How can a small protein hold on to a surface where tyrosine rings and aliphatic side chains lie among arginines, aspartates and exposed backbone? It has to cover the oily parts without stranding polar groups away from water. That is the problem posed by this site, made of helices and a loop, on a HEPN domain-containing protein from a Poribacteria bacterium.

The target sequence, which may be a single domain of the protein, is: MMLTWQQWMNKSQASMTAARNSLMAEDLAAAVSRAYFAAFQAVTGILIKRGDKPNPATGNWGHTGTQNQFTVLIRQIRSKQRRLRQARQHFRNLYLARPYADYGDDSIFTTNTVEQLVRQAGQVVSLMQRLIEDGDI

The starting design is a 70-residue minibinder: EKEEKLIFEDENFKIFMRRDGNHLFIKILFSDDGSEESRELYEDHKSFLRNFGENDKDIKVKIKDEPLDQ

Folding the sequences together gives this model.
């Protein structure tokens, strides 16, 4: 059944904790994957809080749909525009990193790269929480 | 030299990868429906690999695109 926006934000926090723990354990693929999920879940929560209706079969907009809906959403928010455009780019980077996270023995990521991606995820999640706290949505 | 391996597929991309010695070859087939959104997503993908895809000097990323039929 449909999750509430609070449940999506809670999933996002759990994913951020998992991403940071994976990074500390030097599991770079897991850290990237969990970082992406954290951002995806936070944006999904924001879209639901705005009153948008997700696909009833899945309870969300999918990976591509969530990207597109977030782009539409940030055009509608008058405050925090610089940070919102940055978060859009961070969310895009995390989405694009996902296909490469689980590729076998080969890796395109370094520890420094993954640290950057995890930080970007944290920035997306924090900004989504701030939108809620400040009443921007 | 390994055969190309499909590593990812969704409505936007099919991504193939193979390693040949010190080179990592990435082939991206993308949906080009003519929209600005599709082109931006593809360009962001290329920028991402350029900026985040180099993990040492011995790995080269070569991108090939092939738009869908009209």
């Amino acid at each position: 059944m449909m999750l509430t926006w609070q449940q999506w934000m809670n999933k996002s926090q759990a994913s951020m904790t998992a991403a940071r723990n994976s990074l500390m354990a030097e599991d770079l693929a897991a850290a990237v994957s969990r970082a992406y999920f954290a951002a995806f879940q936070a944006v999904t929560g924001i879209l639901i809080k705005r009153g948008d209706k997700p696909n009833p079969a899945t309870g969300n907009w999918g990976h591509t749909g969530t990207q597109n809906q977030f782009t539409v959403l940030i055009r509608q928010i008058r405050s925090k525009q610089r940070r919102l455009r940055q978060a859009r780019q961070h969310f895009r980077n995390l989405y694009l990193a996902r296909p490469y996270a689980d590729y076998g023995d080969d890796s395109i990521f370094t520890t420094n790269t993954v640290e950057q991606l995890v930080r970007q995820a944290g920035q997306v999640v924090s900004l989504m929480q701030r939108l809620i706290e400040d009443g921007d949505i | 030299e390994k055969e190309e391996k499909l590593i990812f597929e969704d409505e936007n991309f099919k991504i193939f990868m193979r390693r040949d010695g010190n080179h990592l070859f990435i082939k991206i087939l993308f949906s080009d429906d003519g929209s600005e959104e599709s082109r931006e997503l593809y360009e962001d993908h290329k920028s991402f690999l350029r900026n985040f895809g180099e993990n040492d000097k011995d790995i080269k990323v070569k991108i090939k695109d092939e738009p869908l039929d009209q």

All structures and effects on binding here are predictions rather than measurements, and they may be mistaken.

The binder meets the site with a helix and several β-strands. Each step makes one or more replacements in the baseline, the best design so far, and is judged against it. Target residues are always labelled as such; all others belong to the binder.

Q: What happens with F48V, in the binder's helix?

A: The replacement is predicted to be severely damaging, and F48 stays. Its ring lies against target N93, L96, A97 and Y100, whereas the valine variant has no reliable binding arrangement. Valine probably cannot reach across this patch, and its β-branched shape also suits a helix poorly.

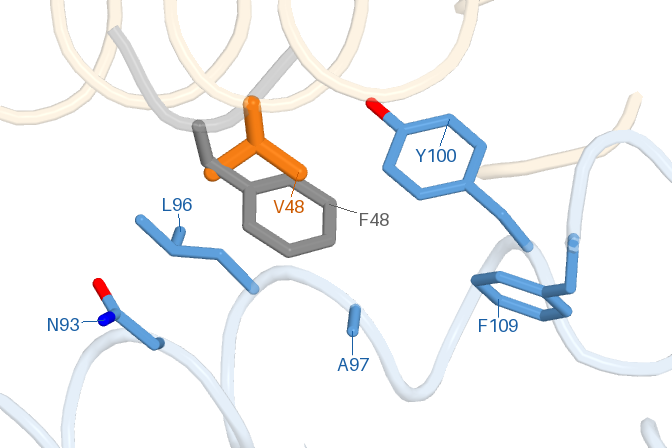
F48V with the old side chain in gray, the new in orange, and target N93, L96, A97, Y100 and F109 in blue. Throughout, dashed lines are the polar contacts of just the one model drawn; only those that persist from model to model count as bonds in the text.

Q: How does N12D fare in the loop after the first strand?

A: It is predicted to be damaging, so the starting design remains the baseline. N12 hydrogen-bonds to target T64 and Y95, and aspartate keeps only the bond to the tyrosine. Losing the amide's donor group may matter, as may adding a negative charge beside D10 and E11.

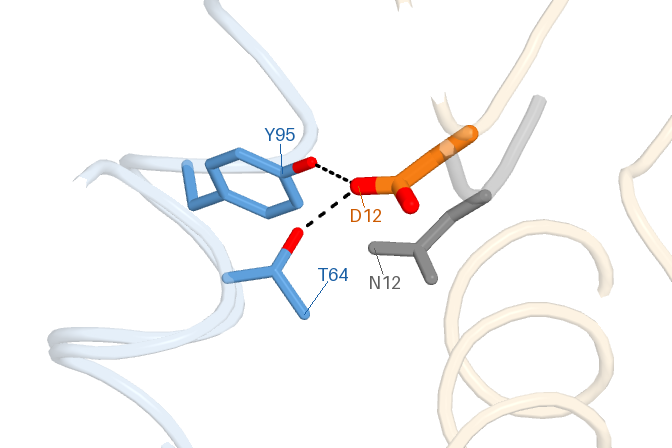
N12D beside target T64 and Y95.

Q: What about E11Q, in the same loop?

A: This step is predicted to be advantageous and gives a new baseline. E11 hydrogen-bonds to target T64, while Q11 has no lasting contact. The binder shifts, bringing I7 onto target P99 and F8 onto target H63 and Y95, as N12 loses its hydrogen bonds and F13 leaves target L96. Neutralizing part of this acidic turn may let the first strand settle more favorably.

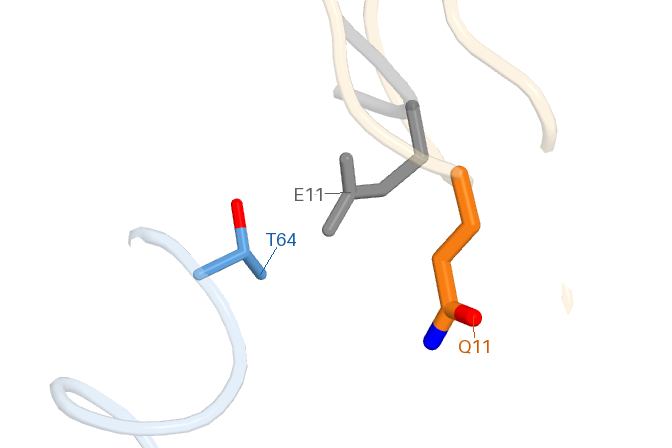
E11Q with target T64.

Q: What follows from L41G/H45Q/F48Y/F52L, all along the helix?

A: Together they are predicted to be highly damaging, and the set is dropped. In the baseline, L41 touches target T64, R92 and Y95, and H45 hydrogen-bonds to target Y95. F48 covers target L96, A97, Y100 and F109, while F52 meets target I108 and F109. The variant cannot be placed with confidence. Glycine removes a side chain and tends to loosen helices, but no single replacement can be blamed.

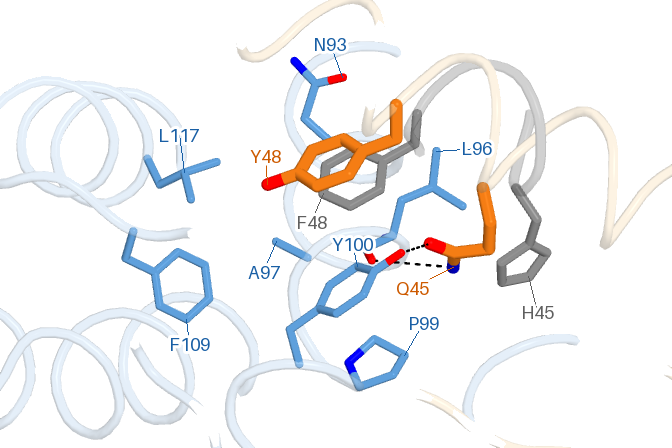
F48Y and H45Q among target residues including L96, A97, Y100 and F109.

Q: How does the design respond to K5A/D10L/I15L/D44E, spread over the first two strands and the helix?

A: The combination is predicted to be severely damaging, leaving the baseline unchanged. K5 has no stable contact and I15 only grazes target Y100, but D10 now hydrogen-bonds to target T64, and D44 forms a salt bridge with target R92 while touching target L96. No convincing complex emerges for the variant. Leucine cannot make D10's side-chain bond, and the longer glutamate may misplace the charge of D44, though neither effect is isolated.

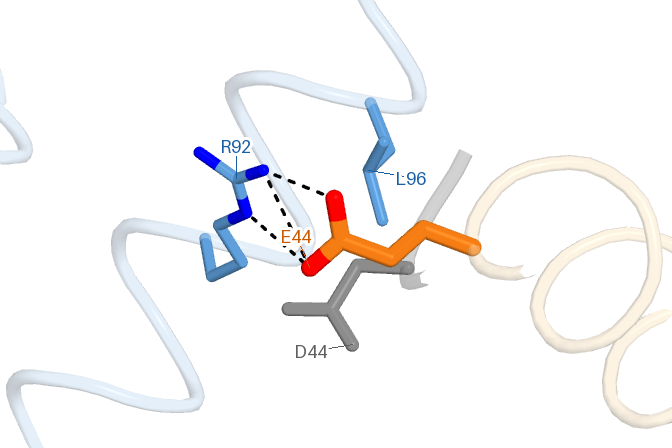
D44E next to target R92 and L96.

Q: What does D10E do in the first strand?

A: Although it keeps the charge, it is predicted to be very damaging and is discarded. The hydrogen bond to target T64 disappears, and E10 finds no regular partner. I7 also leaves target P99 and F8 leaves target H63 and Y95, while L24 gains target I108. The extra methylene seems to disturb how the whole strand sits.

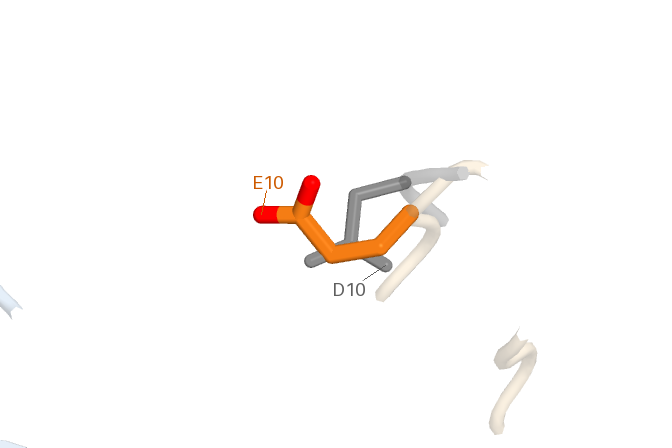
D10E, with the old binder laid onto the new pose and no target residue near enough to draw.

Q: What is the effect of D56N, in the loop after the helix?

A: The amide is predicted to be advantageous, and N56 joins the baseline. D56 brushes target I108 and T110, and N56 makes no persistent contact, so contacts do not explain the gain. One possibility is reduced repulsion from the target loop that carries target D105 and D106.

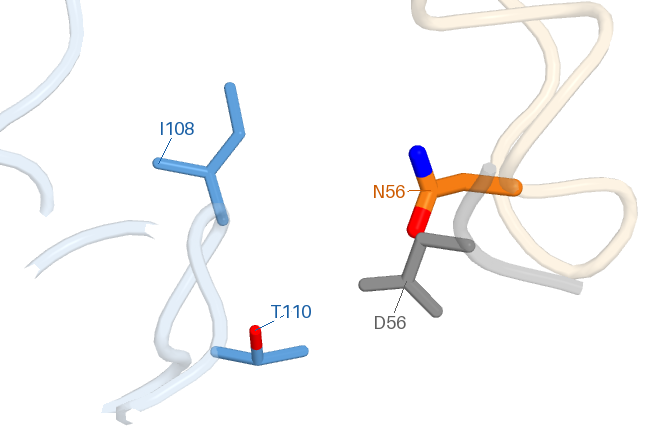
D56N near target I108 and T110.

Q: What comes of I7M/R19Y in the strands, combined with L49R/F52I in the helix?

A: This set is predicted to be strongly damaging and is not kept. Beforehand, I7 rests on target P99 and Y100, L49 on target Y100 and F52 on target I108, while R19 skims target D106. Afterwards there is no dependable bound structure. Putting arginine's charge into a nonpolar contact is a plausible cause, but the other replacements could contribute.

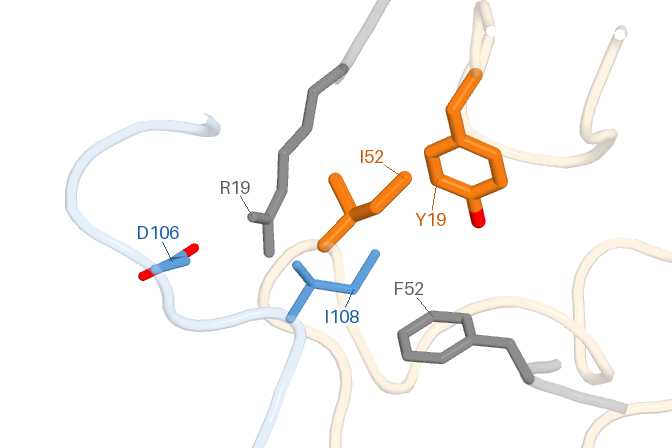
F52I and R19Y with target D106 and I108, the variant laid onto the earlier design's pose.

Q: How does D10E behave now that the baseline carries N56?

A: Again it is predicted to be severely damaging, so D10 remains. Aspartate hydrogen-bonds to both the side chain and the backbone of target T64. Glutamate still touches and bonds to that residue, but loses the backbone bond. The binder moves, separating F8 from target H63, I26 from target Y100 and E37 from target N68. Both attempts suggest that the shorter side chain helps seat the binder.

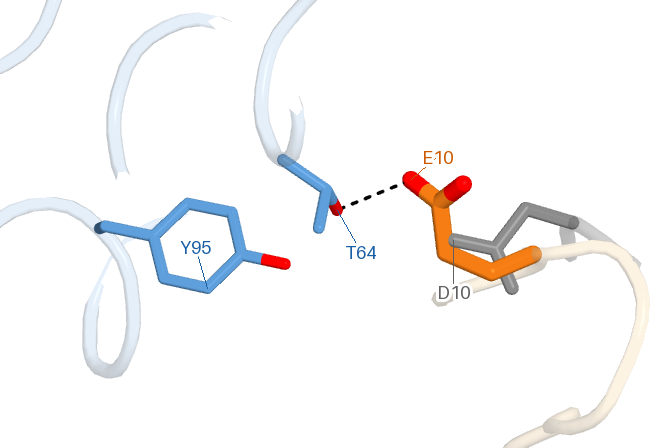
D10E by target T64 and Y95, with the old binder laid onto the new pose.

Q: What results from E1S/M17L/R19K/F52L, spanning the N-terminus, second strand and helix?

A: The group is predicted to be advantageous, and all four replacements are carried forward. Position 1 has no steady contact either way. M17 touches target Y103, and L17 adds target Y100. Where R19 hardly reaches target D106, K19 lies along target Y103, forms a salt bridge with target D105 and hydrogen-bonds to target S107. L52 keeps the contact with target I108 and adds target F109.

Elsewhere, L24 meets target I108, and N56 hydrogen-bonds to the backbone of target S107 and I108. F8 loses target H63, I26 loses target Y100, and D10 loses its bond to the backbone of target T64. A closer fit to the target loop probably outweighs these losses, though the credit cannot be divided.

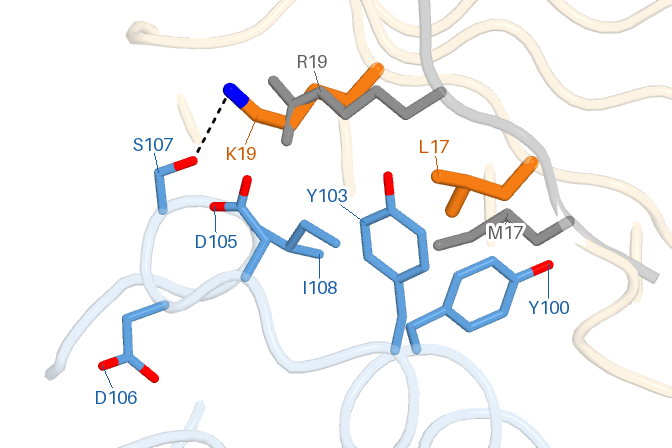
R19K and M17L facing target residues including Y100, Y103, D105 and S107.

Q: How does F8L, in the first strand, compare?

A: Leucine is predicted to be tolerated, with no clear gain, so the baseline keeps F8. The ring touches target Y95 and P99, while leucine reaches only the proline. A smaller hydrophobic side chain appears sufficient here.

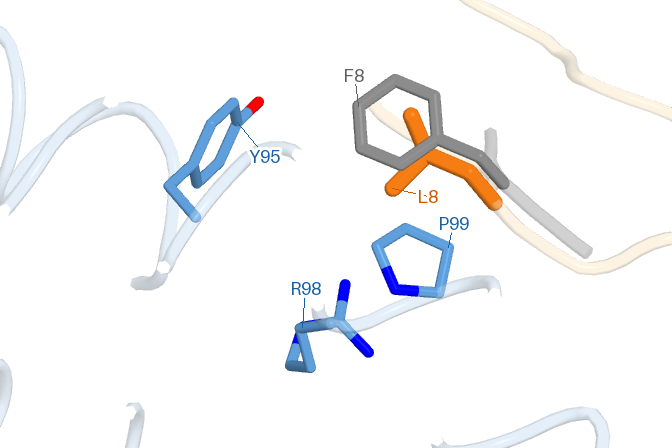
F8L against target Y95, R98 and P99.

Q: What happens with L17V/K19S/D44S/F48Y, across the second strand and helix?

A: The step is predicted to be damaging and is set aside. V17 keeps target Y103 but loses target Y100, and S19 gives up lysine's polar bonds, barely reaching target Y103. S44 trades the salt bridge with target R92 for a hydrogen bond. Y48 covers target L96, A97 and Y100 just as phenylalanine does. F8, E37 and L41 gain contacts, but L24 and L52 come away from the target loop. The lost charge pairs and loop packing may jointly explain the decline.

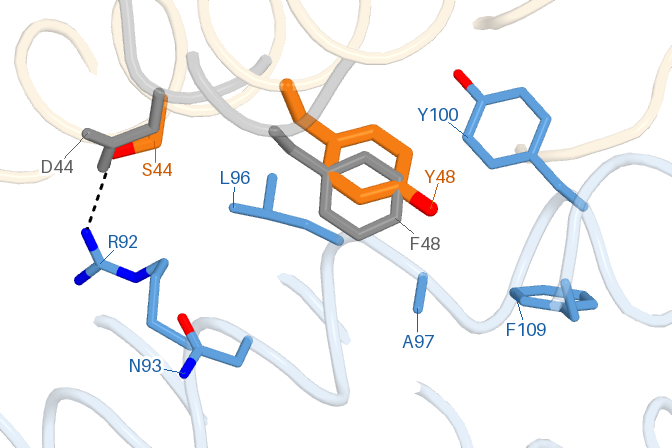
F48Y and D44S with target residues including R92, L96, A97 and Y100.

Q: What about F8L/I15Q/L17V in the strands, together with L41A in the helix?

A: These are predicted to be heavily damaging, and the baseline stands. L8 keeps target Y95 but loses target P99, V17 loses target Y100, and A41 scarcely reaches target R92, which L41 lies against. Q15 turns a glancing contact with target Y100 into a hydrogen bond, and E37 gains a salt bridge with target R75. Since F8L alone is tolerated, the cost probably comes from the other replacements or from thinning several hydrophobic side chains at once.

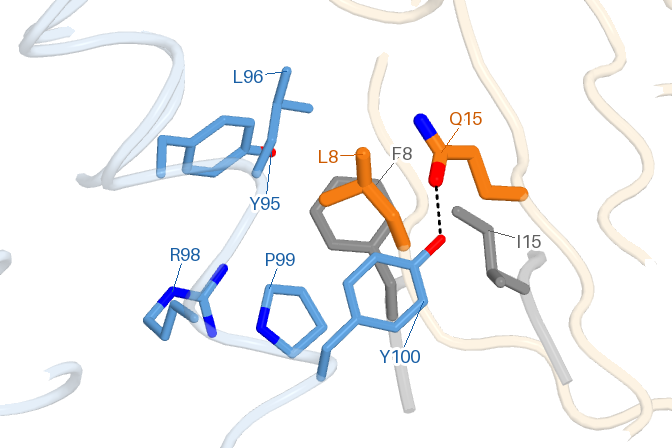
F8L and I15Q beside target Y95, L96, R98, P99 and Y100.

Q: What does K2G do near the N-terminus?

A: It is predicted to be neutral and is not adopted. Neither lysine nor glycine stays in contact with the target, which fits the lack of effect.

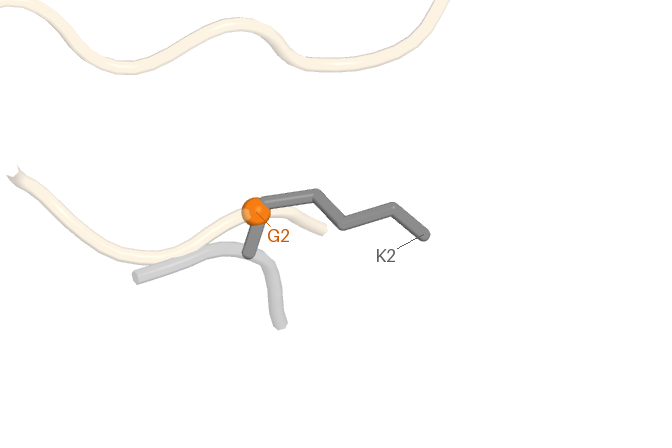
K2G, with no target residue close enough to show.

Q: How does I59T fare in the loop after the helix?

A: Threonine is predicted to be damaging, so I59 is retained. Isoleucine only brushes target S107 and I108, whereas threonine lies against target S107 and hydrogen-bonds to its backbone. L24, I26 and V61 also gain contacts, but K19 loses its bond to target S107 and L17 leaves target Y103. The new hydroxyl may displace more useful interactions, and it must shed water to form its own.

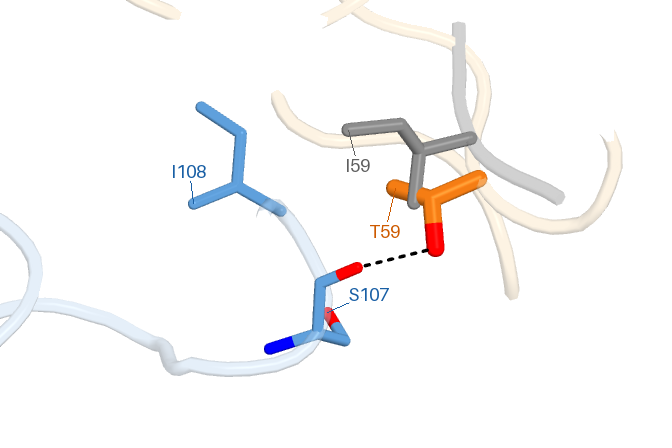
I59T near target S107 and I108.

Q: What is the effect of L52Y in the helix?

A: The replacement is predicted to be tolerated, and L52 stays in the baseline. Leucine touches target I108 and F109; tyrosine keeps the former and hydrogen-bonds to its backbone. F8, D10 and E37 gain interactions, while K19 loses its salt bridge with target D105 and L24 leaves target I108. The gains and losses seem to cancel.

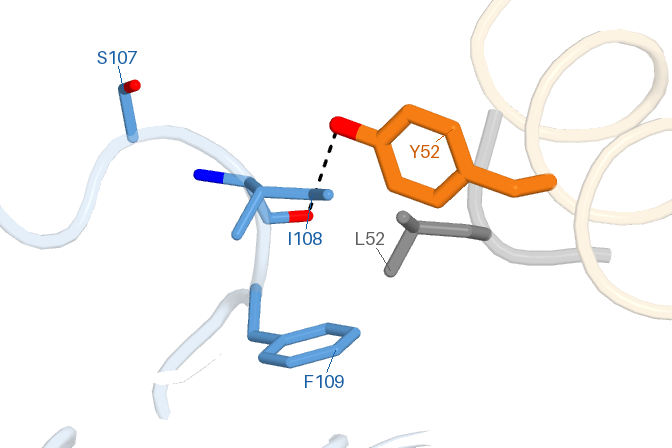
L52Y alongside target S107, I108 and F109.

Q: What follows from the charge reversal K5E in the first strand?

A: It is predicted to make little difference, and the baseline is unchanged. Both side chains rest on target Y103, which suggests that the contact uses their methylene groups more than their charges.

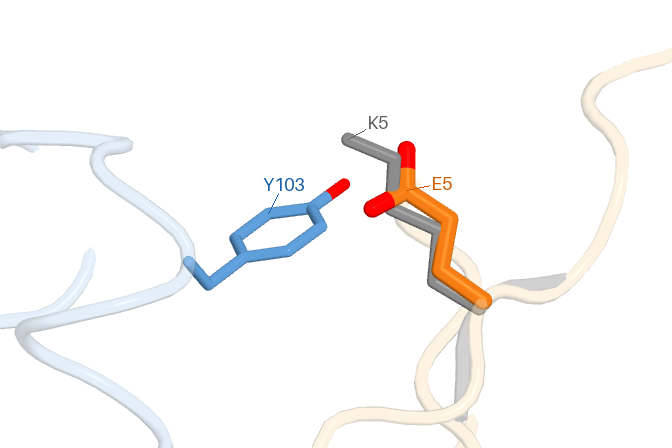
K5E against target Y103.

The best design overall carries E1S/E11Q/M17L/R19K/F52L/D56N. It is predicted to be far better than the start, and its interface is modelled with confidence.

Its sequence is: SKEEKLIFEDQNFKIFLRKDGNHLFIKILFSDDGSEESRELYEDHKSFLRNLGENNKDIKVKIKDEPLDQ

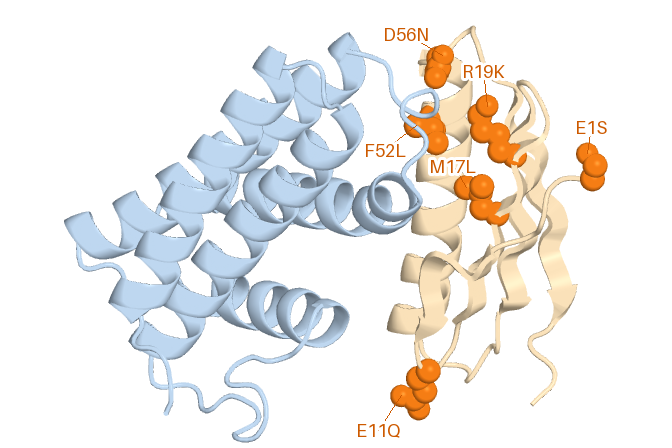
The whole final complex, with the target pale blue, the binder pale orange and the side chains that differ from the start as orange spheres.

For this target, the predictions favor a broad hydrophobic cover over target L96, A97, P99, Y100 and Y103. At its center is a large aromatic ring at binder position 48, surrounded by I7, F8, L17, H45 and L49. Position 8 accepts leucine, and position 5 accepts either charge. At one edge, L41 and the acidic D44 meet target R92, although neither is tested alone.

Along the target loop, the favored design sets L24 on target I108 and L52 on target I108 and F109, with tyrosine also acceptable at position 52. K19 pairs with target D105, and a neutral amide at position 56 bonds to the loop's backbone. Near target T64, the predictions prefer a short aspartate at position 10 and amides over acids at 11 and 12.

They argue against shrinking F48 to valine, lengthening D10, replacing I59 with polar threonine or trimming several hydrophobic side chains together. An added hydrogen bond does not ensure better predicted binding, so each should be weighed against the packing and charge pairs it disturbs.